Designing a minibinder against Rpo8

The starting design is a 64-residue minibinder that lays its first strand alongside a strand of its target, the DNA-directed RNA polymerase subunit Rpo8 from Acidianus. All structures and outcomes here are computed predictions, untested by experiment.

Target sequence: MQSNTTEFKEDGIVNSIEAGALRDLYIVKINTDNINISLDVTRQINIFNKDEKVTIIISRTRPNFTDNDFCGQGYIVTEKKSDHGYVTIISLYGLIVRIESQQSFINKYGFNIMDHVYFCAIKS

Starting design: MVEEELSVKGFKIELTEDKLRVTDPDGEEYVFDLKNKELLDSDISAEEFKKILEKYGFEFLLDR

Predicted complex (target, then binder):
């Protein structure tokens, strides 16, 4: 059901799946035209493969998704400026989503710190 | 009411004020009481539930 239209939605590609800092965590790196994403997953819940196409949705409202997708709710906890752009952090039940962008992600797409958002990676 | 959800690999995770509900891909449901740290309507212990979550990669749900 469509309600609030403020959202980020872009197609992306899984660039790599790398070992994280903890033994059982992996980092799934996904690139879209406008952002690069690092998503923490445990090995057992990882549904992604290198070079796979996905659609990334970040939205205050619940998007459409299926059992084959990764979708979770969390909070935009911070955004920091770096030498090469901005890094925005979303916490999903303690799993970290890192968003790298050349412009402020929250300002460009109309989000605020501590917004409650869905983060979905749709495999179609 | 459901305040947060996570859906991955056929699992549906729902957090309410005081309960964590985990539904597996076969439709089996675990309801964990966050205040009392025990499963509702189940003989499975909190430690056995933690091991089930670890088996399926959901151990982070109890570490929030």
């Amino acid at each position: 059901m469509q309600s609030n239209t403020t959202e980020f939605k872009e197609d992306g590609i899984v660039n790599s799946i790398e070992a994280g800092a903890l033994r059982d965590l992996y980092i799934v790196k996904i690139n879209t035209d406008n952002i690069n994403i690092s998503l923490d997953v445990t090995r057992q819940i990882n549904i992604f493969n290198k070079d796979e196409k996905v659609t990334i949705i970040i939205s205050r409202t619940r998007p459409n998704f299926t059992d084959n997708d990764f979708c979770g709710q969390g909070y935009i906890v911070t955004e920091k400026k770096s030498d090469h752009g901005y890094v925005t952090i979303i916490s999903l039940y303690g799993l970290i989503v890192r968003i790298e962008s050349q412009q402020s992600f929250i300002n460009k797409y109309g989000f605020n710190i501590m917004d409650h958002v869905y983060f979905c990676a749709i495999k179609s | 009411m459901v305040e947060e959800e996570l859906s991955v690999k056929g699992f549906k995770i729902e957090l309410t004020e005081d309960k964590l509900r985990v539904t597996d891909p076969d439709g089996e449901e675990y309801v964990f009481d966050l205040k009392n740290k025990e499963l509702l309507d189940s003989d499975i212990s909190a430690e056995e539930f933690k091991k089930i979550l670890e088996k399926y990669g959901f151990e982070f749900l109890l570490d929030r």

Binder residues E5 and S7 pair backbone to backbone with target Q73 and C71. Binder V8, F58 and F60 gather around target I45, while E4, L6, L15, F60, L61 and R64 of the binder surround target Y93. Each round mutates the current lead, initially this design, and mutations carry forward only when they produce a new lead.

Problem: What does L15I/L61D do, in the binder's second strand and second helix?

Solution: It is predicted to weaken binding greatly. I15 still rests on target Y93, but D61 loses that contact, probably because a short, charged side chain is a poor partner for the ring.

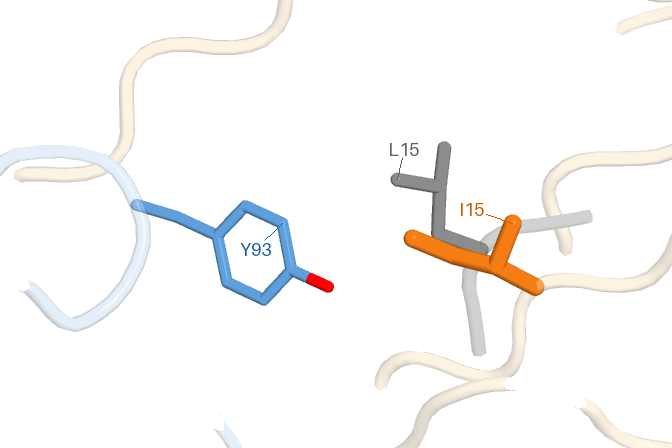
L15I beside target Y93, with the old side chain gray, the new one orange and the target blue. Throughout, dashed lines are the polar contacts of just the one model drawn; the description keeps to bonds found in a majority of the models.

Problem: How does E54K/L61V, with a mutation in each helix, fare?

Solution: The pair is predicted to strengthen binding and becomes the current lead. K54 keeps the backbone hydrogen bond to target Q44, and V61, nonpolar like leucine, stays on target Y93. Binder K9 and I13 gain contacts with target I45 and Y93, respectively. Neither mutation can be credited alone.

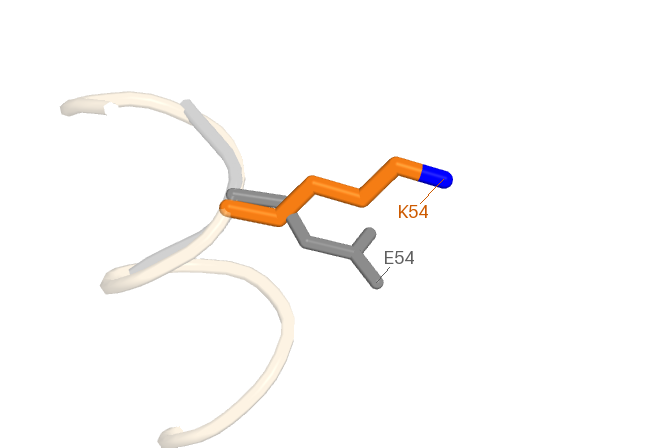
E54K, with no target residue near enough to draw.

Problem: What follows from L6K/V8I/F60V?

Solution: Binding is predicted to weaken sharply, and the binder cannot be placed reliably. The original side chains together cover target T42, I45, F70, Y93 and L95. Adding a charge and removing a ring may spoil this largely hydrophobic fit.

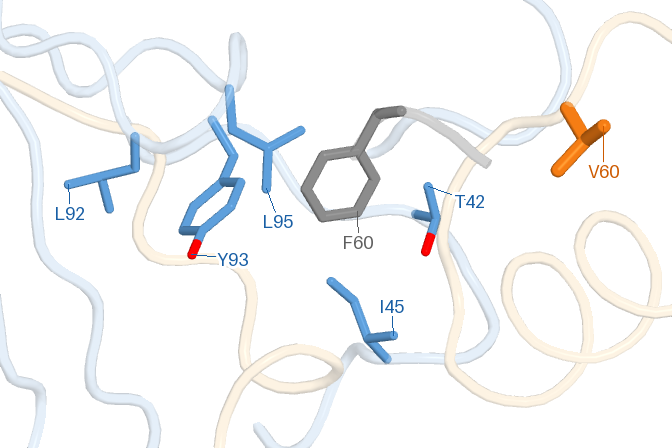
F60V laid onto the earlier pose, near target T42, I45, Y93 and L95.

Problem: And E3K/E4Q/F60I?

Solution: This is predicted to be very harmful, leaving the binding arrangement uncertain. In the lead, E3 only grazes the target, but E4 hydrogen-bonds to target Y93 and H116. Altering E4 or again removing the F60 ring could be responsible.

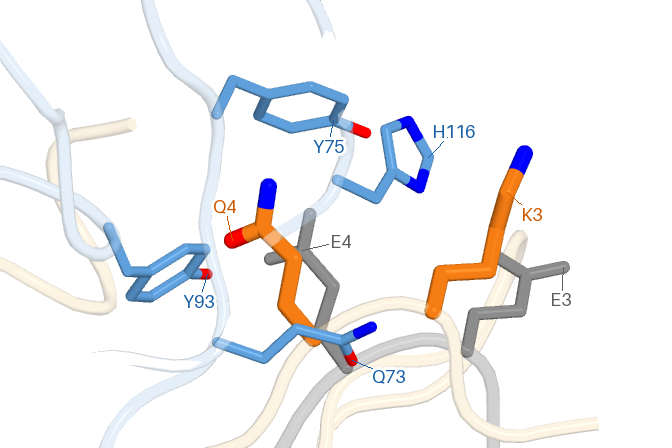
E4Q and E3K near target Q73, Y75, Y93 and H116.

Problem: What is the effect of S7N/Y56H, in the first strand and first helix?

Solution: It is predicted to weaken binding. N7 keeps serine's contacts with target F65 and C71, and position 56 remains peripheral. Binder E3 gains backbone hydrogen bonds, but E5 loses its packing against target Q73 and Y118, so the strand may sit less well.

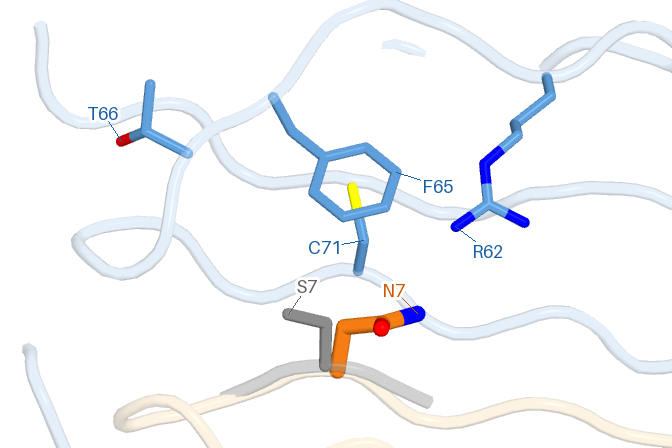
S7N near target R62, F65, T66 and C71.

Problem: How does the lead respond to E4T/L6A/G10P?

Solution: The mutations are predicted to be very harmful, and no dependable complex emerges. E4 and L6 both lie against target Y93, which shorter replacements may not reach. Proline could also strain the binder loop beside target D67.

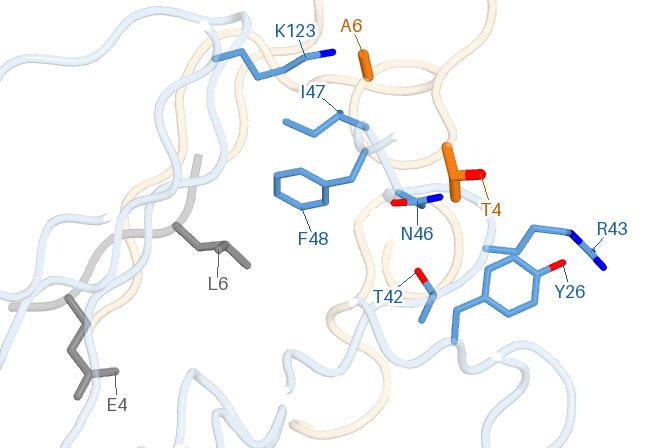
E4T and L6A laid onto the earlier pose, with target residues including T42, R43, N46 and I47.

Problem: What about E4Y/S45T?

Solution: This is predicted to be helpful and gives a new lead. Y4 trades glutamate's hydrogen bonds for packing against target G74, Y75, L92 and Y93, although binder E5 loses some contacts. Binder position 45 has no lasting target contact before or after, so the broad tyrosine ring is the likelier cause, though it is not tested alone.

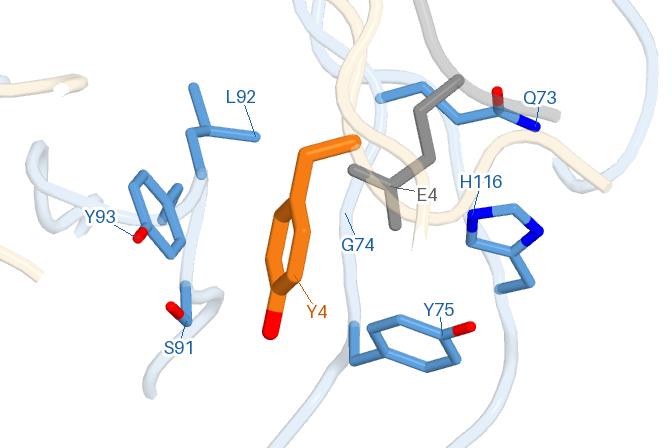
E4Y among target G74, Y75, L92, Y93 and H116.

Problem: What happens with the acidic pair K9D/Y56E?

Solution: It is predicted to weaken binding severely, with no trustworthy placement. K9 lies along target Q44, I45 and I47 and hydrogen-bonds to the Q44 backbone. Aspartate lacks lysine's long carbon chain, which may matter here, though the new charge at 56 could contribute.

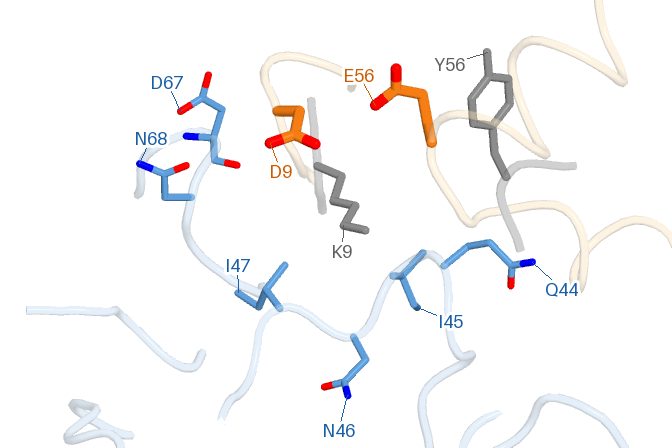
K9D and Y56E near target Q44, I45, I47 and D67.

Problem: How does S7V/G57K/F60H compare?

Solution: It is predicted to be very harmful, and the binder's position becomes unclear. G57 makes a backbone hydrogen bond to target T42, perhaps using a shape that glycine adopts easily. Histidine is also more polar than F60, which covers target T42, G94 and L95.

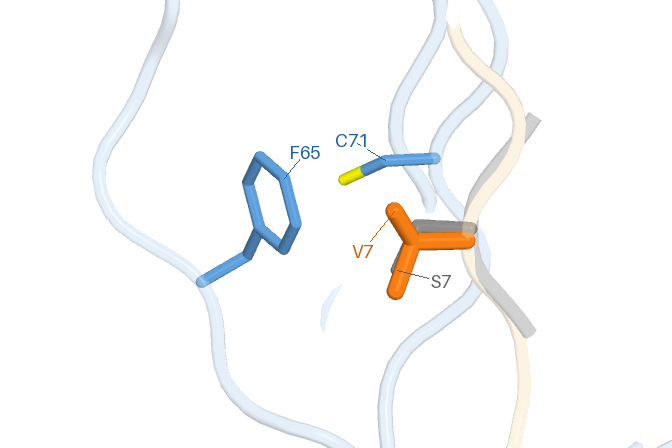
S7V beside target F65 and C71.

Problem: What does Y4F/L6N/F58Y do?

Solution: Binding is predicted to weaken greatly, without a reliable structure to inspect. L6 touches target F70 and F58 touches target I45, so both replacements bring polar groups to nonpolar contacts. The effect of removing the Y4 hydroxyl cannot be separated from these.

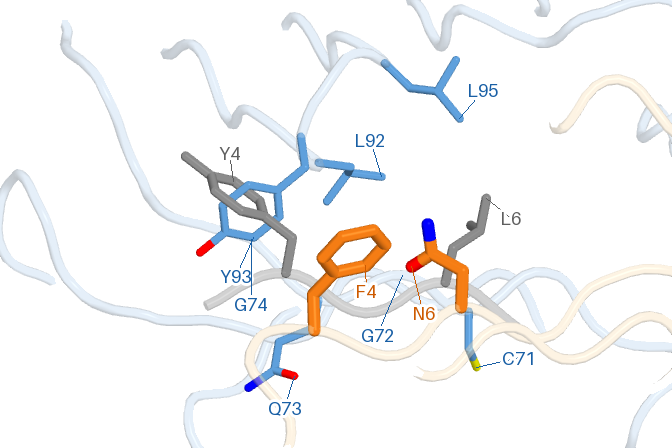
Y4F and L6N near target G72, G74, L92, Y93 and L95.

Problem: Where does Y4H/E5V/F60Y leave the design?

Solution: The combination is predicted to be very harmful. H4 leaves tyrosine's site for target F65, G72, Q73 and Y118. V5 faces target Y93, losing the salt bridge to R62 and the backbone pairing with Q73. This suggests that the strand slips out of register. Y60 also loses contact with target T42.

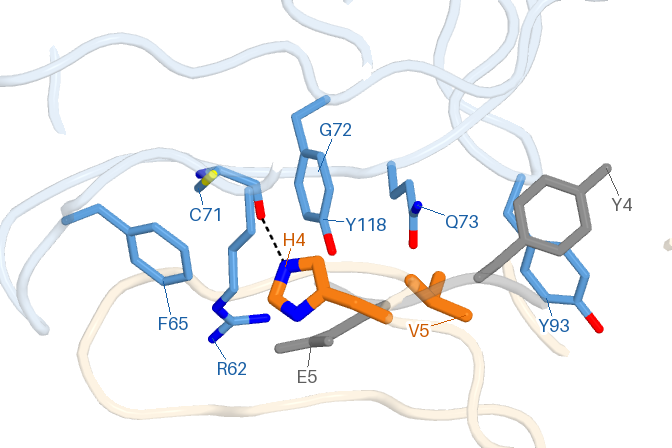
Y4H and E5V, with the old binder laid onto the new pose, near target R62, F65, Q73 and Y93.

Problem: What comes of E5M/K55A?

Solution: It is predicted to be harmless but no improvement, so the lead stays. M5 gives up the salt bridge to target R62, keeps the backbone pairing and lies against target G72, Q73 and Y118. That packing may offset the lost charge pair. Position 55 only brushes target Q44 either way.

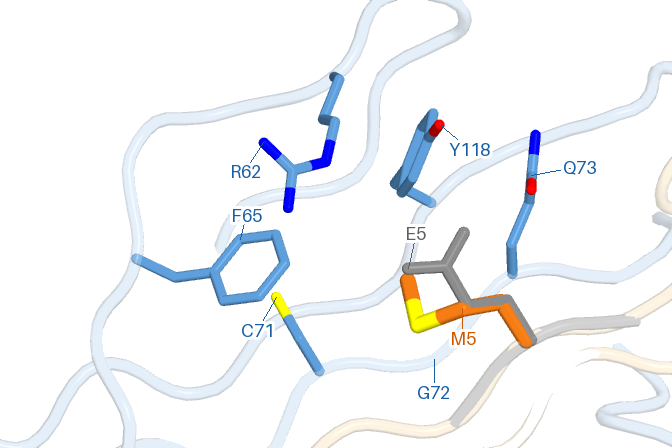
E5M near target R62, G72, Q73 and Y118.

Problem: How does G10K/F60M fare?

Solution: It is predicted to weaken binding substantially. K10 gains packing against target D67, but M60 retains only target G94, losing T42 and L95. The backbone hydrogen bonds from binder K54 and G57 to the target also disappear, suggesting that the F60 ring helps seat this whole region.

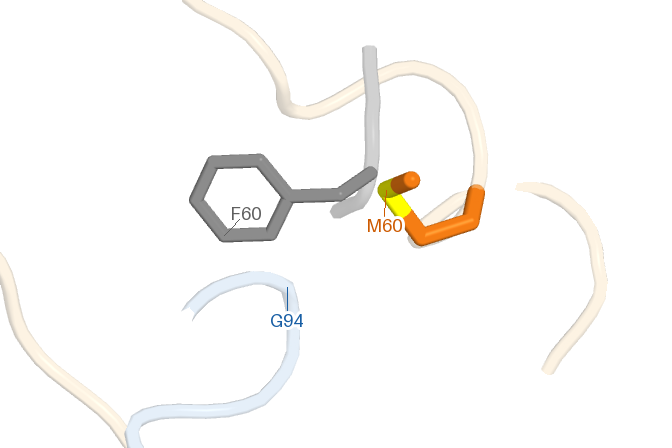
F60M beside target G94, with the old binder laid onto the new pose.

Problem: And K55R/G57P?

Solution: This pair is predicted to be very harmful, yielding no convincing complex. K55 is marginal to the interface, so suspicion falls on proline, which restricts the backbone and lacks an amide hydrogen just where G57 bonds to target T42.

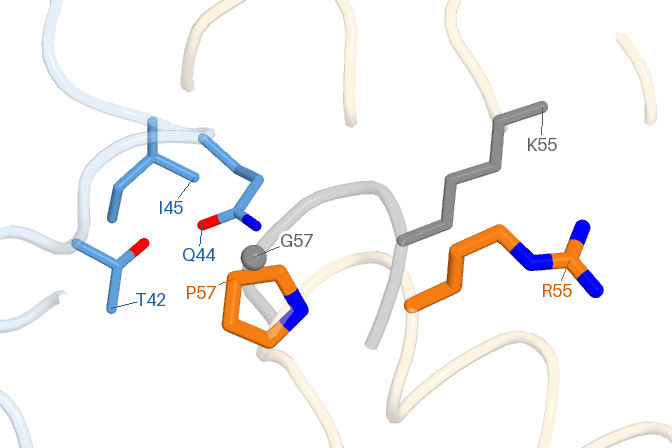
G57P and K55R near target T42, Q44 and I45.

Problem: What is the effect of E3I/K9F/G57Y?

Solution: Binding is predicted to weaken sharply, and the docking is uncertain. In the lead, these positions hydrogen-bond to target H116, Q44 and T42, respectively. Bulky replacements may disturb the geometry those bonds need.

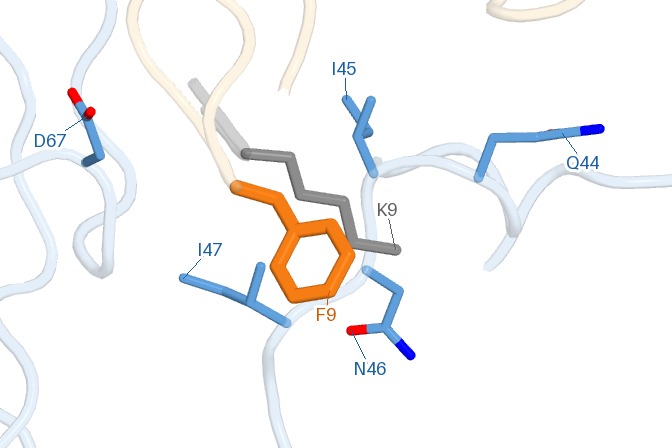
K9F near target Q44, I45, I47 and D67.

Problem: What happens with L6I/Y56N/E59N?

Solution: It is predicted to strengthen binding and becomes the current lead. I6 keeps target F70 and adds L95, while binder Y4 now also reaches target S91. N56 remains peripheral and N59 makes no steady contact. Isoleucine's branching may fill the site better, although the three mutations are not separated.

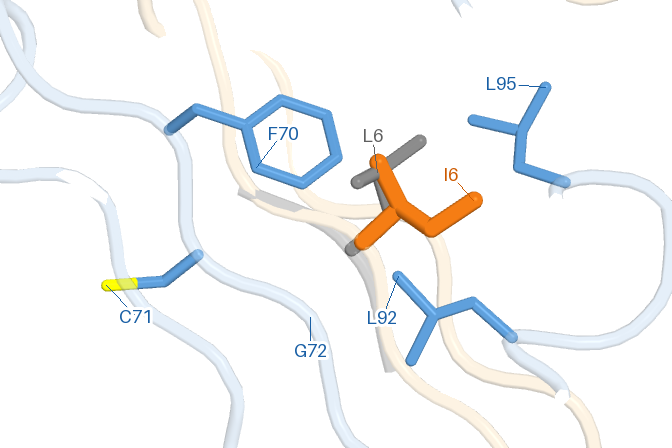
L6I near target F70, L92 and L95.

Problem: What does I13V/D26N/D63N do?

Solution: Predicted binding is about unchanged, and the lead stands. None of the original residues holds a steady target contact, and among the replacements N63 merely skims target Y93.

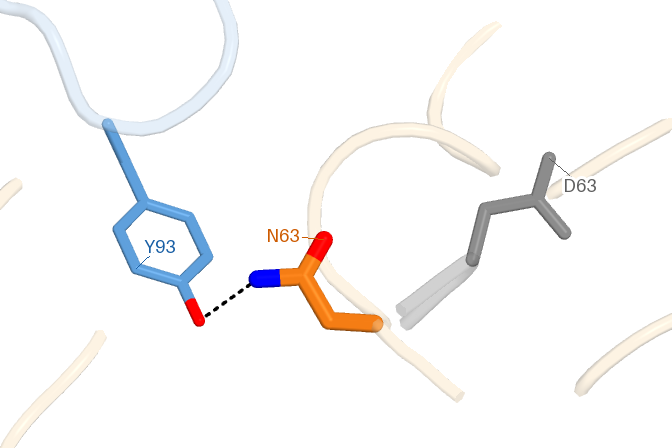
D63N beside target Y93.

Problem: How about T16I/D26N?

Solution: These loop mutations are predicted to be harmless, and are not kept. Neither position engages the target. Elsewhere, binder V61 gains a backbone hydrogen bond to target Y93, while K54 loses its bond to target Q44.

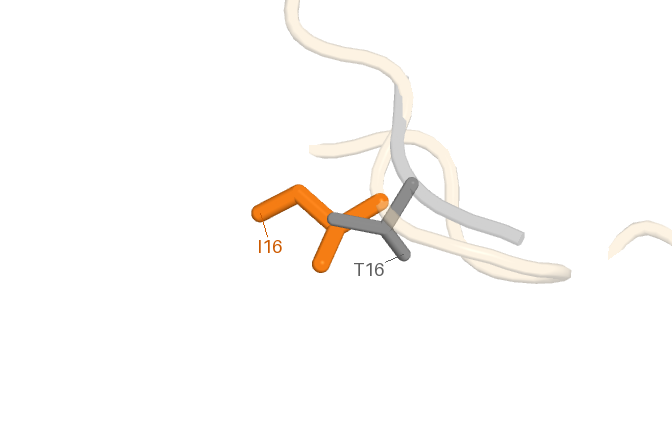
T16I, with no target residue near enough to draw.

Problem: What follows from V2P/D26N?

Solution: The predicted effect is neutral, leaving the lead in place. Proline, like valine, only grazes target Q73 and H116, and N26 stays out of contact. Binder K9 stops packing against target I45, at no evident cost.

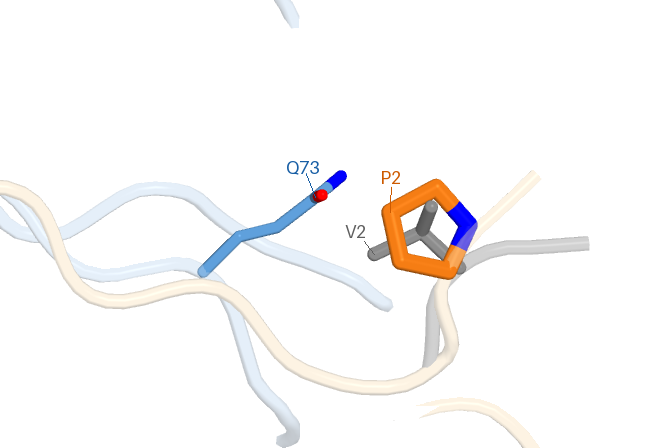
V2P beside target Q73.

The best design overall carries E4Y/L6I/S45T/E54K/Y56N/E59N/L61V. It is predicted to bind far better than the start, with a confidently modelled interface.

Final design: MVEYEISVKGFKIELTEDKLRVTDPDGEEYVFDLKNKELLDSDITAEEFKKILKKNGFNFVLDR

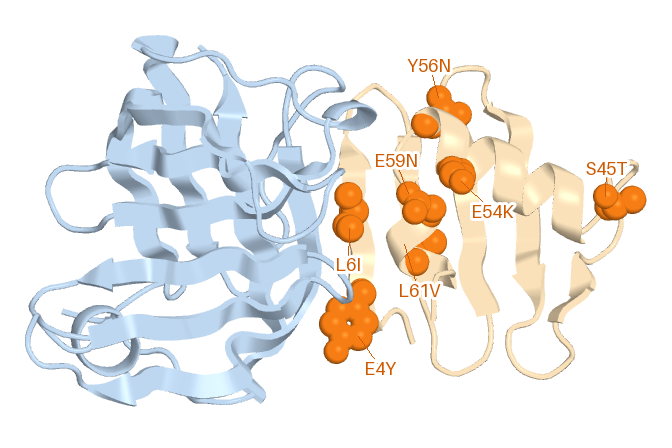
The final complex, with the target pale blue, the binder pale orange and side chains that differ from the start as orange spheres.

The predictions favor a binder strand whose positions 5 and 7 pair with the backbone of target Q73 and C71. Along it, they favor tyrosine at 4 against target Y75, L92 and Y93, isoleucine at 6 against F70 and L95, serine at 7 against F65, and valine at 8 against I45, I47 and F70. Position 5 appears to accept glutamate or methionine. Beyond the strand, they favor the long K9 beside target I45 and I47, glycine at 57 beside target T42, phenylalanines at 58 and 60, and a nonpolar residue at 61.

The predictions argue against small or polar residues at 6, aspartate at 61, and replacing K9, G57 or F60, though each warning comes from mutations made in combination. Binder positions with little target contact, such as 2, 16, 26 and 63, tolerate the changes tried but offer no predicted gain.